# Substitutions in an antibody Fv against SdhE

The target was the FAD assembly factor SdhE.

Target sequence: MNDDSSAAAAQRKRLYWHSRRGMWELDLLLIPFLEARYDDLEASDQAAFRALLEEEDQDLFAWMMRREWPEDPERRRIVQMIVEHAESTDNDSRRAL

Starting Fv, numbered sequentially along each chain: VH: QVQLQQSGPRLVRPSQTLSLTCAISGDSVSNSLVYWSWIRQSPSRGLEWLGRTFYSGSWSNEYAVSVKSRITVNPDTSRNQFTLQLNSVTPEDTALYYCARRGLKSDDNPSDYWGQGTLVTVSS VL: QSALTQPASVSGSPGQSITISCTGTSSSRVGGIIVTWYQQHPDKAPKVLLYYADERPSGVSSRFSGSKSGNTASLTISGLQAEDQADYHCSSLTYSFNLVFGGGTKLTVL

Backbone model:
């Protein structure tokens, strides 16, 4: 059994399930970011993403809807990366059309 | 049981304002777990989301780009209803209009309730 | 034009399986998990068949199933019945949180 591959796969499944909040707006931003960007983040940003998933849905919703920004700089940084990823994906889709 | 009952005119002249009302029973328009939406349907464009109102400590609205300069969706907590106003209508606004309720969190039985529909004709 | 592309019509015989596609052409997340399928009979409001691309609400027959791959979602109806003759719509949510619909598919049961 390949323990490193198995542990990484298990972690990725846990991150996916934590990213799927059951709110369309949250899932639309968190899941694509996890799938496209997480593996290439620096370790500190990966840790910030994992910590972000421990926040309550109400706070996440306000941040992802861009109604508020986190007071904590590390939270603010990772939330901005998630929002920018979504905006960049939207621009690419419009440009390709 | 949640029910949505629509009312409003079936004929509106070009350049006038189309106003429709959706009365809610079995829920509150200020329920912070739901969106209250207007959707229309025509043979040429199919189903078209127009916008929604949402309460979470304060009211917020989102509107489709195609109508955002002409549309307003207003909640009315005292009557437990929400309204659609669409200004400066043209014959291209002729459609079957629906109000709808969408729950914010999905569960094993998503609560997606629709009004009965109101066919509105825009004609001189 | 619709932000999501569906075939205009599909037909099948009783007992067959048919599939209706829904393909994104904009910032909508058809390839993501935010896809809803609706069934609409004449003179009736649309009714949810599937949400999150492949999850069935209570009371919806297991003959209806969904899948997604890339930027395309699919609705499959197995064991086709006369009552399945209806219009079928897909929807998704854009990154600006607008709901978008496909153009609809008329299913004829022959």
């Amino acid at each position: 059994m390949n323990d490193d591959s198995s542990a990484a796969a298990a972690q990725r499944k846990r991150l996916y399930w934590h990213s799927r909040r059951g709110m369309w707006e949250l899932d639309l931003l968190l899941i694509p970011f996890l799938e496209a960007r997480y593996d290439d983040l620096e370790a500190s940003d990966q840790a910030a993403f994992r910590a972000l998933l421990e926040e309550e849905d109400q706070d996440l919703f306000a941040w992802m809807m861009r109604r508020e920004w986190p007071e904590d700089p590390e939270r603010r940084r990772i939330v901005q990366m998630i929002v920018e990823h979504a905006e960049s994906t939207d621009n690419d889709s419009r440009r390709a059309l | 049981q949640v029910q949505l009952q629509q009312s409003g005119p079936r004929l509106v002249r070009p350049s006038q304002t189309l106003s429709l009302t959706c009365a809610i029973s079995g829920d509150s328009v200020s329920n912070s777990l739901v969106y209250w939406s207007w959707i229309r349907q025509s043979p040429s464009r199919g189903l078209e989301w127009l916008g929604r109102t949402f309460y979470s400590g304060s009211w917020s609205n989102e509107y489709a780009v195609s109508v955002k300069s002409r549309i307003t969706v207003n909640p009315d907590t005292s009557r437990n209803q929400f309204t659609l106003q669409l200004n400066s209508v043209t014959p291209e606004d002729t459609a079957l209009y629906y109000c709808a309720r969408r729950g914010l969190k999905s569960d094993d039985n998503p609560s997606d309730y629709w009004g009965q529909g109101t066919l509105v004709t825009v004609s001189s | 034009q619709s932000a999501l592309t569906q075939p205009a019509s599909v037909s099948g015989s009783p007992g067959q399986s048919i599939t209706i596609s829904c393909t994104g052409t904009s910032s909508s997340r058809v390839g993501g998990i935010i896809v809803t399928w609706y069934q609409q009979h004449p003179d009736k409001a649309p009714k949810v068949l599937l949400y999150y691309a492949d999850e069935r609400p209570s009371g919806v027959s297991s003959r209806f199933s969904g899948s997604k791959s890339g930027n395309t979602a699919s609705l499959t109806i197995s064991g086709l019945q006369a009552e399945d003759q209806a219009d079928y719509h897909c929807s998704s949510l854009t990154y600006s949180f607008n709901l978008v619909f496909g153009g609809g598919t008329k299913l004829t049961v022959l």

All structures and binding effects described here were computed, and none was measured.

## Mutant 1: light-chain p.Ser26His/p.Ile34Tyr

In the starting design, which served as the reference, light-chain Ser26 hydrogen-bonded through its backbone to target Ser93, and its CDR-L1 companion Ile34 rested on target Trp24. With p.Ser26His/p.Ile34Tyr included, the binder was predicted to underperform the reference. No reliable pose emerged, so crowding by the larger side chains remained only a guess.

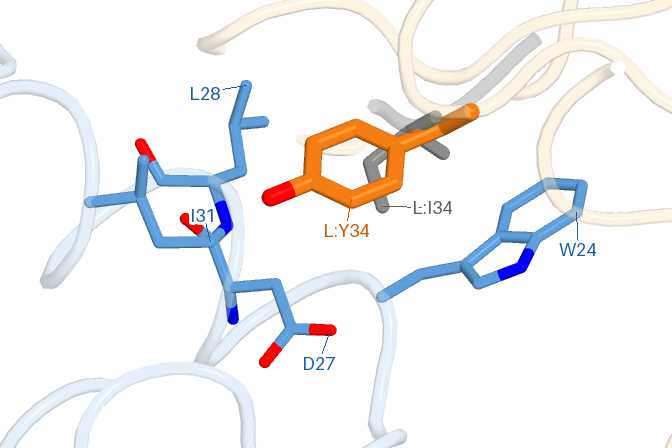
Light-chain p.Ile34Tyr, with the old side chain in gray, the new one in orange, and target Trp24, Asp27, Leu28 and Ile31 in blue. Throughout, dashed lines are the polar contacts of just the one model drawn; the text follows the consensus of the predictions, so the two can differ.

## Mutant 2: heavy-chain p.Gly103Ser / light-chain p.Glu55Asp

Heavy-chain Gly103 in CDR-H3 had no stable contact, while light-chain Glu55 in CDR-L2 formed a salt bridge with target Arg20. Introducing the pair sharply lowered predicted affinity. The complex could not be modelled with confidence. The shorter aspartate may have fallen short of the arginine, or CDR-H3 may have needed glycine's flexibility.

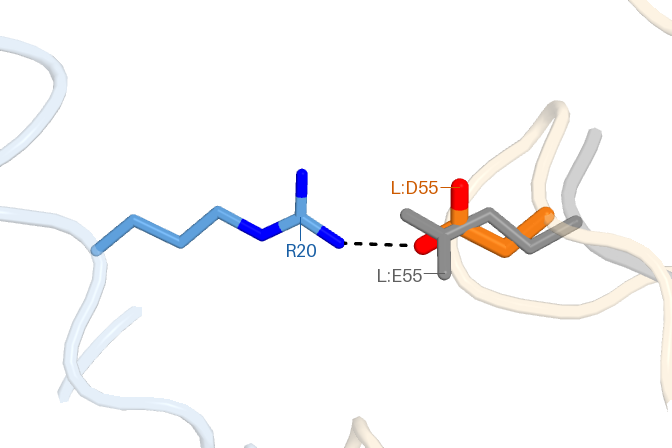
Light-chain p.Glu55Asp beside target Arg20.

## Mutant 3: light-chain p.Ser27Leu/p.Tyr52Gly

Light-chain Ser27 in CDR-L1 grazed target Ser93. Light-chain Tyr52 in CDR-L2 lay against target Arg20 and Trp24 and hydrogen-bonded to target Asp27. So edited, the binder was expected to bind far less strongly. Its placement was uncertain, but losing the tyrosine's ring and hydroxyl seemed the likelier cause.

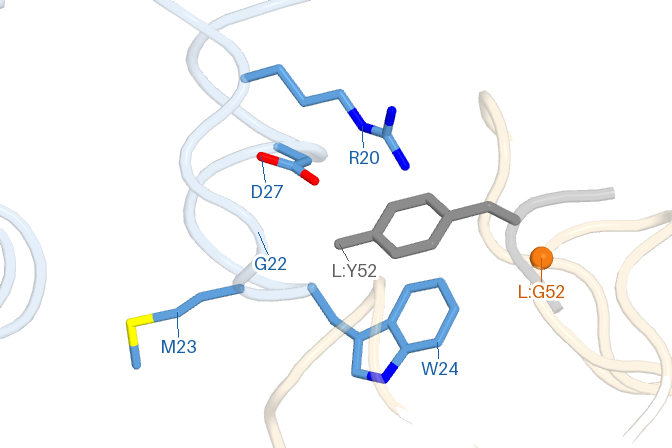
Light-chain p.Tyr52Gly near target Arg20, Trp24 and Asp27.

## Mutant 4: heavy-chain p.Arg52Thr / light-chain p.Tyr95Lys

Heavy-chain Arg52 in CDR-H2 only brushed target Met65, whereas light-chain Tyr95 in CDR-L3 sat against target Leu28, Ala86, Thr89 and Asp90. With both substitutions in place, modelled engagement was far worse than the reference's. There was no dependable pose, though a flexible, charged lysine was plausibly a poor replacement for a ring on this partly nonpolar surface.

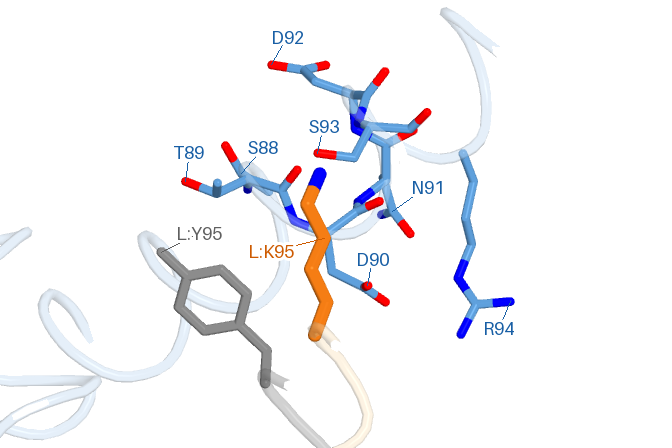
Light-chain p.Tyr95Lys, overlaid on the reference pose, with target Ser88 through Arg94.

## Mutant 5: heavy-chain p.Phe54Tyr/p.Lys105Arg

Heavy-chain Phe54 in CDR-H2 touched target Phe61. Heavy-chain Lys105 in CDR-H3 lay along target Met23, paired with target Asp57 and hydrogen-bonded to the backbone of target Arg21. The substitutions yielded a binder predicted to grip about as firmly as the reference, and were not adopted.

Heavy-chain Arg105 reproduced the lysine's contacts. Heavy-chain Tyr54 stayed on target Phe61, reached target Met65 and hydrogen-bonded to target Arg67. Preserving the ring and the charge apparently sufficed, while the added contacts brought no evident gain.

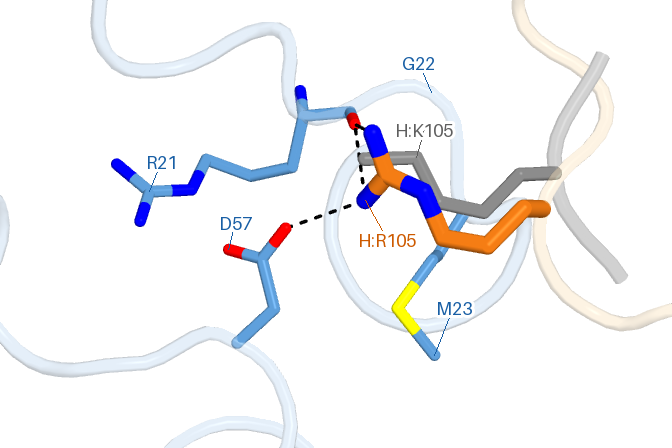
Heavy-chain p.Lys105Arg with target Arg21, Gly22, Met23 and Asp57.

## Mutant 6: heavy-chain p.Phe54Gly / light-chain p.Tyr95Trp

Heavy-chain Phe54 met target Phe61, and light-chain Tyr95 covered the patch around target Leu28 and Ala86. When these substitutions were included, the binder was predicted to fall far behind the reference. No trustworthy structure was obtained. Glycine removed an aromatic partner and tryptophan may have been too bulky, but their effects could not be separated.

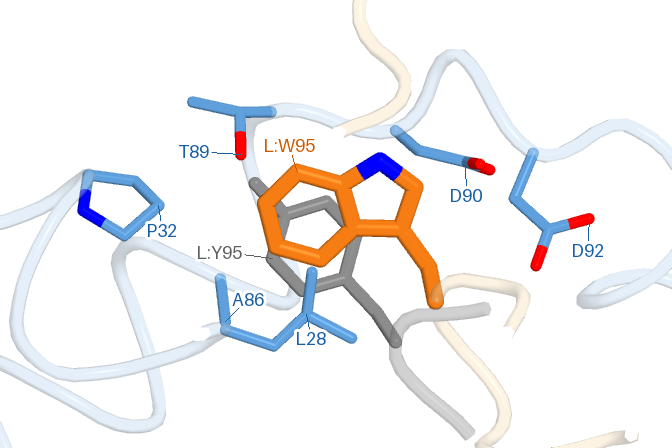
Light-chain p.Tyr95Trp among target Leu28, Pro32, Ala86, Thr89 and Asp90.

## Mutant 7: light-chain p.Ile33Asn/p.Tyr52Ser

Light-chain Ile33 in CDR-L1 leaned on target Asp27, which also accepted a hydrogen bond from light-chain Tyr52. Introducing the two polar residues greatly reduced computed affinity. The pose was unresolved. Serine retained a hydroxyl but, like glycine earlier, lacked the reach and flat surface that probably suited tyrosine to this site.

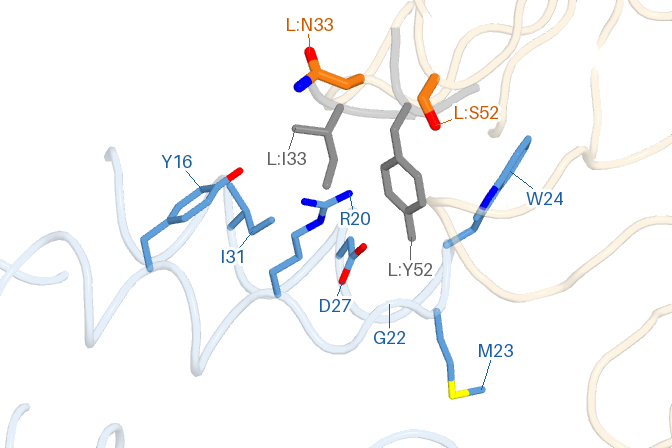
Light-chain p.Ile33Asn/p.Tyr52Ser near target Tyr16, Arg20, Trp24, Asp27 and Ile31.

## Mutant 8: heavy-chain p.Ser60Trp / light-chain p.Ser28Lys

Heavy-chain Ser60 in CDR-H2 scarcely reached target Arg67, and light-chain Ser28 in CDR-L1 had no lasting contact. Edited this way, the binder was expected to bind more strongly, and it became the reference.

Heavy-chain Trp60 spread over target Phe61, Ala62, Met65 and Arg67. The pose shifted, and heavy-chain Arg52 replaced heavy-chain Arg102 as the salt-bridge partner of target Glu25. Light-chain Lys28 found no steady partner, so the indole's coverage of a largely hydrophobic patch was the likelier source of the gain, although it was not tested alone.

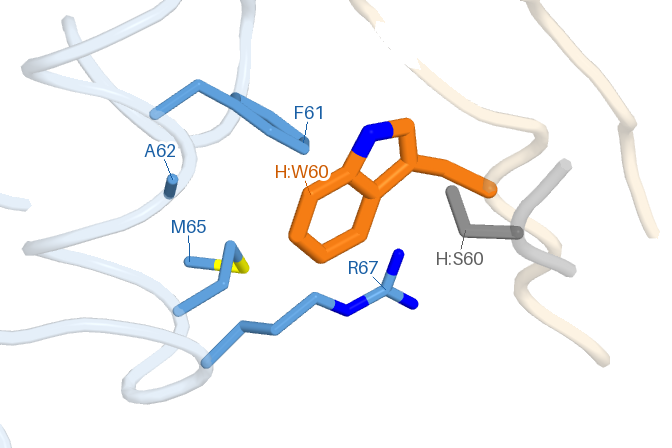
Heavy-chain p.Ser60Trp with target Phe61, Ala62, Met65 and Arg67, the old binder overlaid on the new pose.

## Mutant 9: heavy-chain p.Ser56Phe / light-chain p.Leu99Trp

Heavy-chain Ser56 in CDR-H2 skimmed target Met23 and Gln58, while light-chain Leu99 in CDR-L3 contacted target Trp24. With both aromatics in place, predicted engagement improved, and this mutant became the reference.

Heavy-chain Phe56 settled against target Met23, Asp57, Gln58 and Phe61, and light-chain Trp99 remained on target Trp24. The backbones of heavy-chain Trp59 and Gly103 gained hydrogen bonds to target Arg67 and Trp24, respectively. Either new side chain, or both, may have filled loosely packed space.

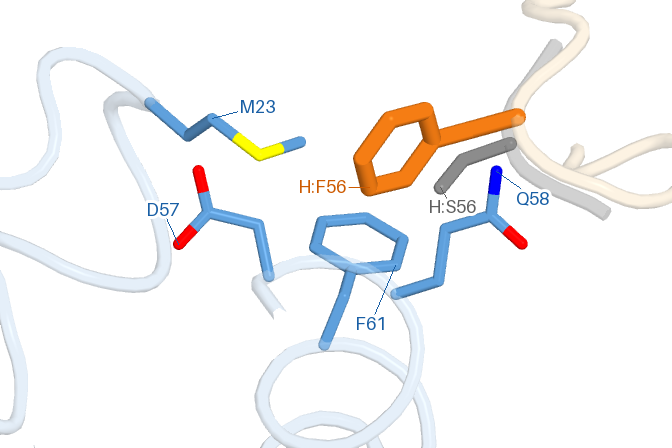
Heavy-chain p.Ser56Phe with target Met23, Asp57, Gln58 and Phe61.

## Mutant 10: heavy-chain p.Arg52Leu / light-chain p.Tyr95Asn

Heavy-chain Arg52 now paired with target Glu25, and light-chain Tyr95 still lay on target Leu28, Ala86, Thr89 and Asp90. Replacing both yielded a binder predicted to grip far less firmly than the reference.

Heavy-chain Leu52 made no stable contact. Light-chain Asn95 lost target Thr89 but hydrogen-bonded to the backbone of target Ala86. The pose moved, bringing heavy-chain Glu62 close to target Glu25. Exchanging a salt bridge for repulsion probably hurt, and losing the ring may have added to the cost.

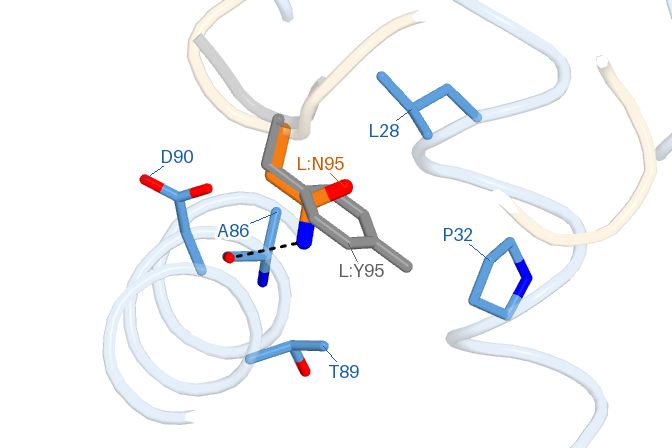
Light-chain p.Tyr95Asn with target Leu28, Pro32, Ala86, Thr89 and Asp90.

## Mutant 11: heavy-chain p.Gly103Ile / light-chain p.Tyr52Gln

The backbone of heavy-chain Gly103 hydrogen-bonded to target Trp24, and light-chain Tyr52 engaged target Arg20, Trp24 and Asp27. Carrying this pair, the binder was predicted to underperform the reference.

In a shifted pose, both new residues made only glancing contacts, and light-chain Glu55 lost its salt bridge to target Arg20. As with earlier variants at these positions, a need for the compact glycine, the tyrosine ring or both could explain the result.

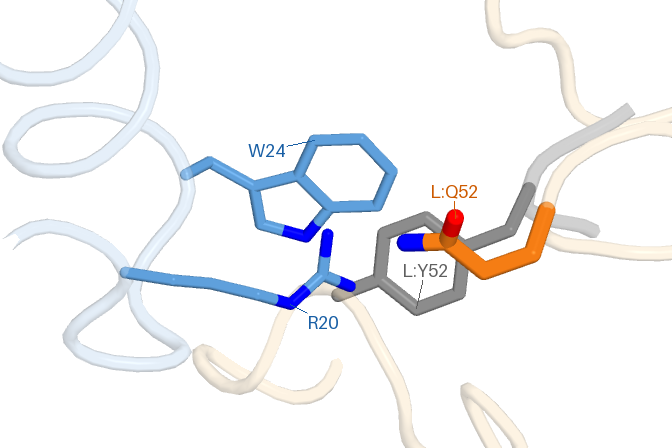
Light-chain p.Tyr52Gln with target Arg20 and Trp24, the old binder overlaid on the new pose.

## Mutant 12: heavy-chain p.Phe56Met / light-chain p.Trp99Leu

Heavy-chain Phe56 touched target Met23, Asp57, Gln58 and Phe61, and light-chain Trp99 touched target Trp24. Introducing methionine and restoring leucine lowered predicted affinity.

Heavy-chain Met56 no longer reached target Asp57, while light-chain Leu99 still met target Trp24. The backbone hydrogen bonds gained in mutant 9 disappeared, suggesting that one or both aromatics helped seat the neighbouring backbone.

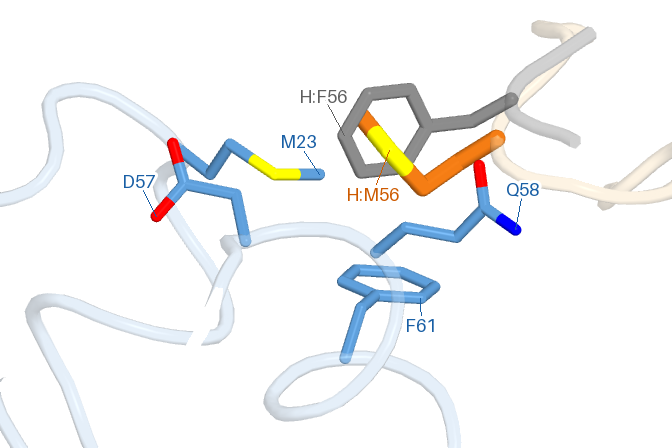
Heavy-chain p.Phe56Met with target Met23, Asp57, Gln58 and Phe61.

## Mutant 13: heavy-chain p.Ser106Phe / light-chain p.Gly31Tyr

Heavy-chain Ser106 in CDR-H3 had no persistent contact in the reference, and light-chain Gly31 in CDR-L1 just grazed target Leu28. With these substitutions, the binder was expected to bind more strongly, and it became the reference.

Heavy-chain Phe106 covered target Arg20, Gly22, Met23 and Trp24, with a backbone-to-backbone hydrogen bond to that glycine. Light-chain Tyr31 lay on target Ile31 and Pro32 and hydrogen-bonded to target Glu35. Together, the newly covered surfaces apparently outweighed the loss of heavy-chain Tyr35's contacts with target Trp24 and Glu25.

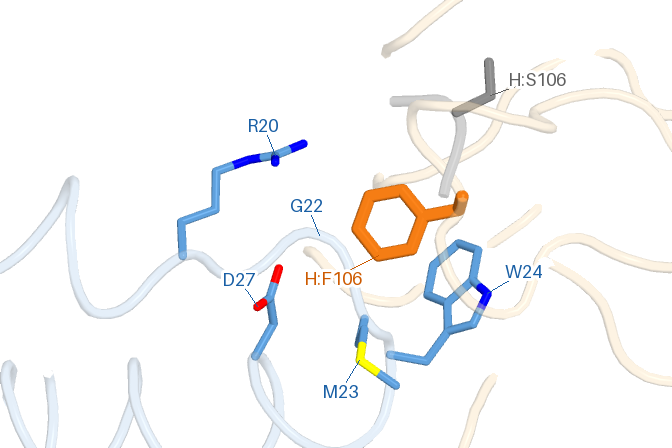
Heavy-chain p.Ser106Phe with target Arg20, Gly22, Met23 and Trp24, the old binder overlaid on the new pose.

## Mutant 14: heavy-chain p.Lys105Leu/p.Phe106Asp

Heavy-chain Lys105 rested on target Met23 and paired with target Asp57, while heavy-chain Phe106 covered target Arg20 and Gly22 through Trp24. With both replaced, modelled engagement was far worse than the reference's.

The pose changed and both new side chains hardly met the target. Heavy-chain Gly103 lost its hydrogen bond, and heavy-chain Asp107 lost a salt bridge to target Arg20. Removing the positive charge and the ring together probably loosened CDR-H3's hold.

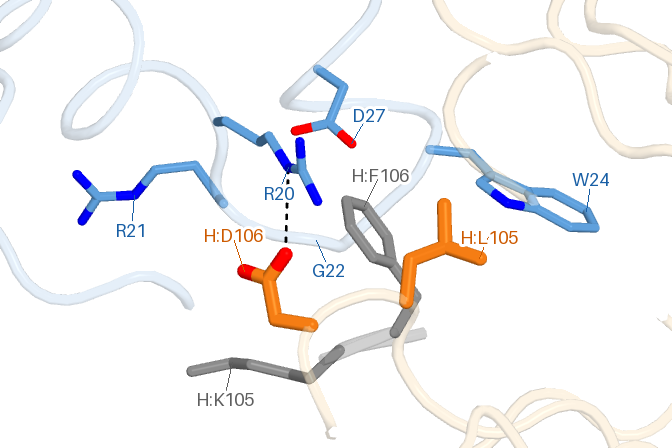
Heavy-chain p.Lys105Leu/p.Phe106Asp with target Arg20, Arg21, Gly22 and Trp24, the old binder overlaid on the new pose.

## Mutant 15: heavy-chain p.Lys105Val / light-chain p.Ser26Val

Heavy-chain Lys105 engaged target Met23 and Asp57, whereas light-chain Ser26 no longer had a steady contact. The two valines yielded a binder predicted to grip far less firmly than the reference.

Light-chain Val26 found no partner, and heavy-chain Val105 merely brushed target Gly22. Heavy-chain Gly103 and Phe106 lost their backbone hydrogen bonds to the target. Since arginine had been tolerated and the leucine mutant had fared poorly, heavy-chain position 105 probably needed a long, positive side chain.

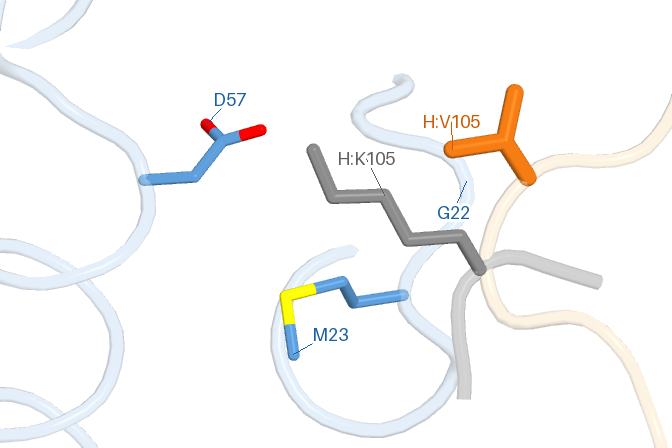
Heavy-chain p.Lys105Val with target Gly22, Met23 and Asp57.

## Mutant 16: light-chain p.Ser27Gln/p.Phe97Leu

Light-chain Ser27 lightly touched target Asp90, and light-chain Phe97 in CDR-L3 sat on target Glu25, Leu29 and Met65. With this pair included, the binder was predicted to track the reference closely, and the reference was retained.

Light-chain Leu97 kept only target Met65. Light-chain Gln27 lay against target Asn91 and formed backbone-to-backbone hydrogen bonds with target Asn91 and Asp92. These gains may have offset the lost packing, or neither change may have mattered much.

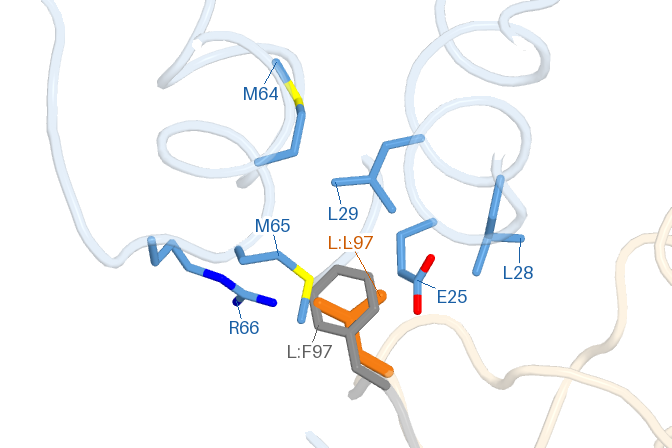
Light-chain p.Phe97Leu with target Glu25, Leu28, Leu29, Met64 and Met65.

## The final design

Mutant 13 was the best overall and was predicted to bind far better than the starting design. It carried heavy-chain p.Ser56Phe/p.Ser60Trp/p.Ser106Phe and light-chain p.Ser28Lys/p.Gly31Tyr/p.Leu99Trp. Its interface was modelled with confidence and included a salt bridge from light-chain Lys28 to target Asp90.

Final sequence: VH: QVQLQQSGPRLVRPSQTLSLTCAISGDSVSNSLVYWSWIRQSPSRGLEWLGRTFYFGSWWNEYAVSVKSRITVNPDTSRNQFTLQLNSVTPEDTALYYCARRGLKFDDNPSDYWGQGTLVTVSS VL: QSALTQPASVSGSPGQSITISCTGTSSKRVYGIIVTWYQQHPDKAPKVLLYYADERPSGVSSRFSGSKSGNTASLTISGLQAEDQADYHCSSLTYSFNWVFGGGTKLTVL

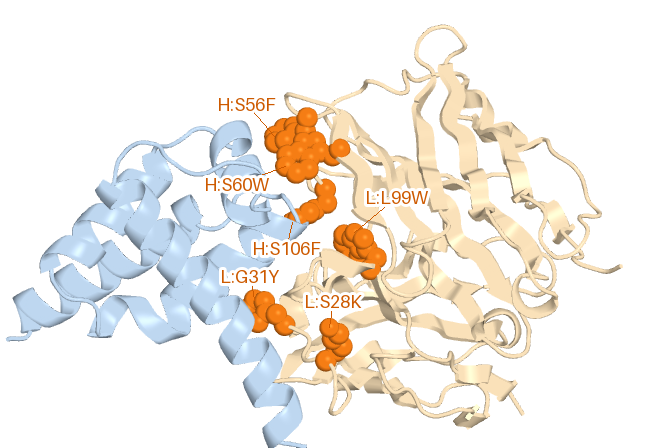
The whole final complex, with the target in pale blue, the binder in pale orange and side chains that differ from the start as orange spheres.

## What SdhE wanted from a binder

The predictions favored aromatic side chains where small residues had made little contact. Heavy-chain Phe56 and Trp60 joined Phe54 around target Phe61, heavy-chain Phe106 covered the stretch around target Met23, and light-chain Tyr31 reached target Ile31, Pro32 and Glu35. Substitutions always came in pairs, so individual contributions remained inferences.

The models also favored keeping target Trp24 and Leu28 covered by aromatic and aliphatic residues, notably light-chain Ile34, Tyr52, Leu93, Tyr95 and Trp99. Long, positive side chains suited the target's acids: heavy-chain Arg52 for target Glu25, and lysine or arginine at heavy-chain 105 for target Asp57. Glycine appeared preferable at heavy-chain 103, while tyrosine at heavy-chain 54 and leucine at light-chain 97 were tolerated in the pairs tried.

The predictions argued against replacing light-chain Tyr52 or Tyr95, stripping rings from CDR-H2 or CDR-H3, or neutralizing heavy-chain 52 or 105. Added bulk was not favored everywhere: the gains came when new rings covered underused target surface and these anchoring residues were kept.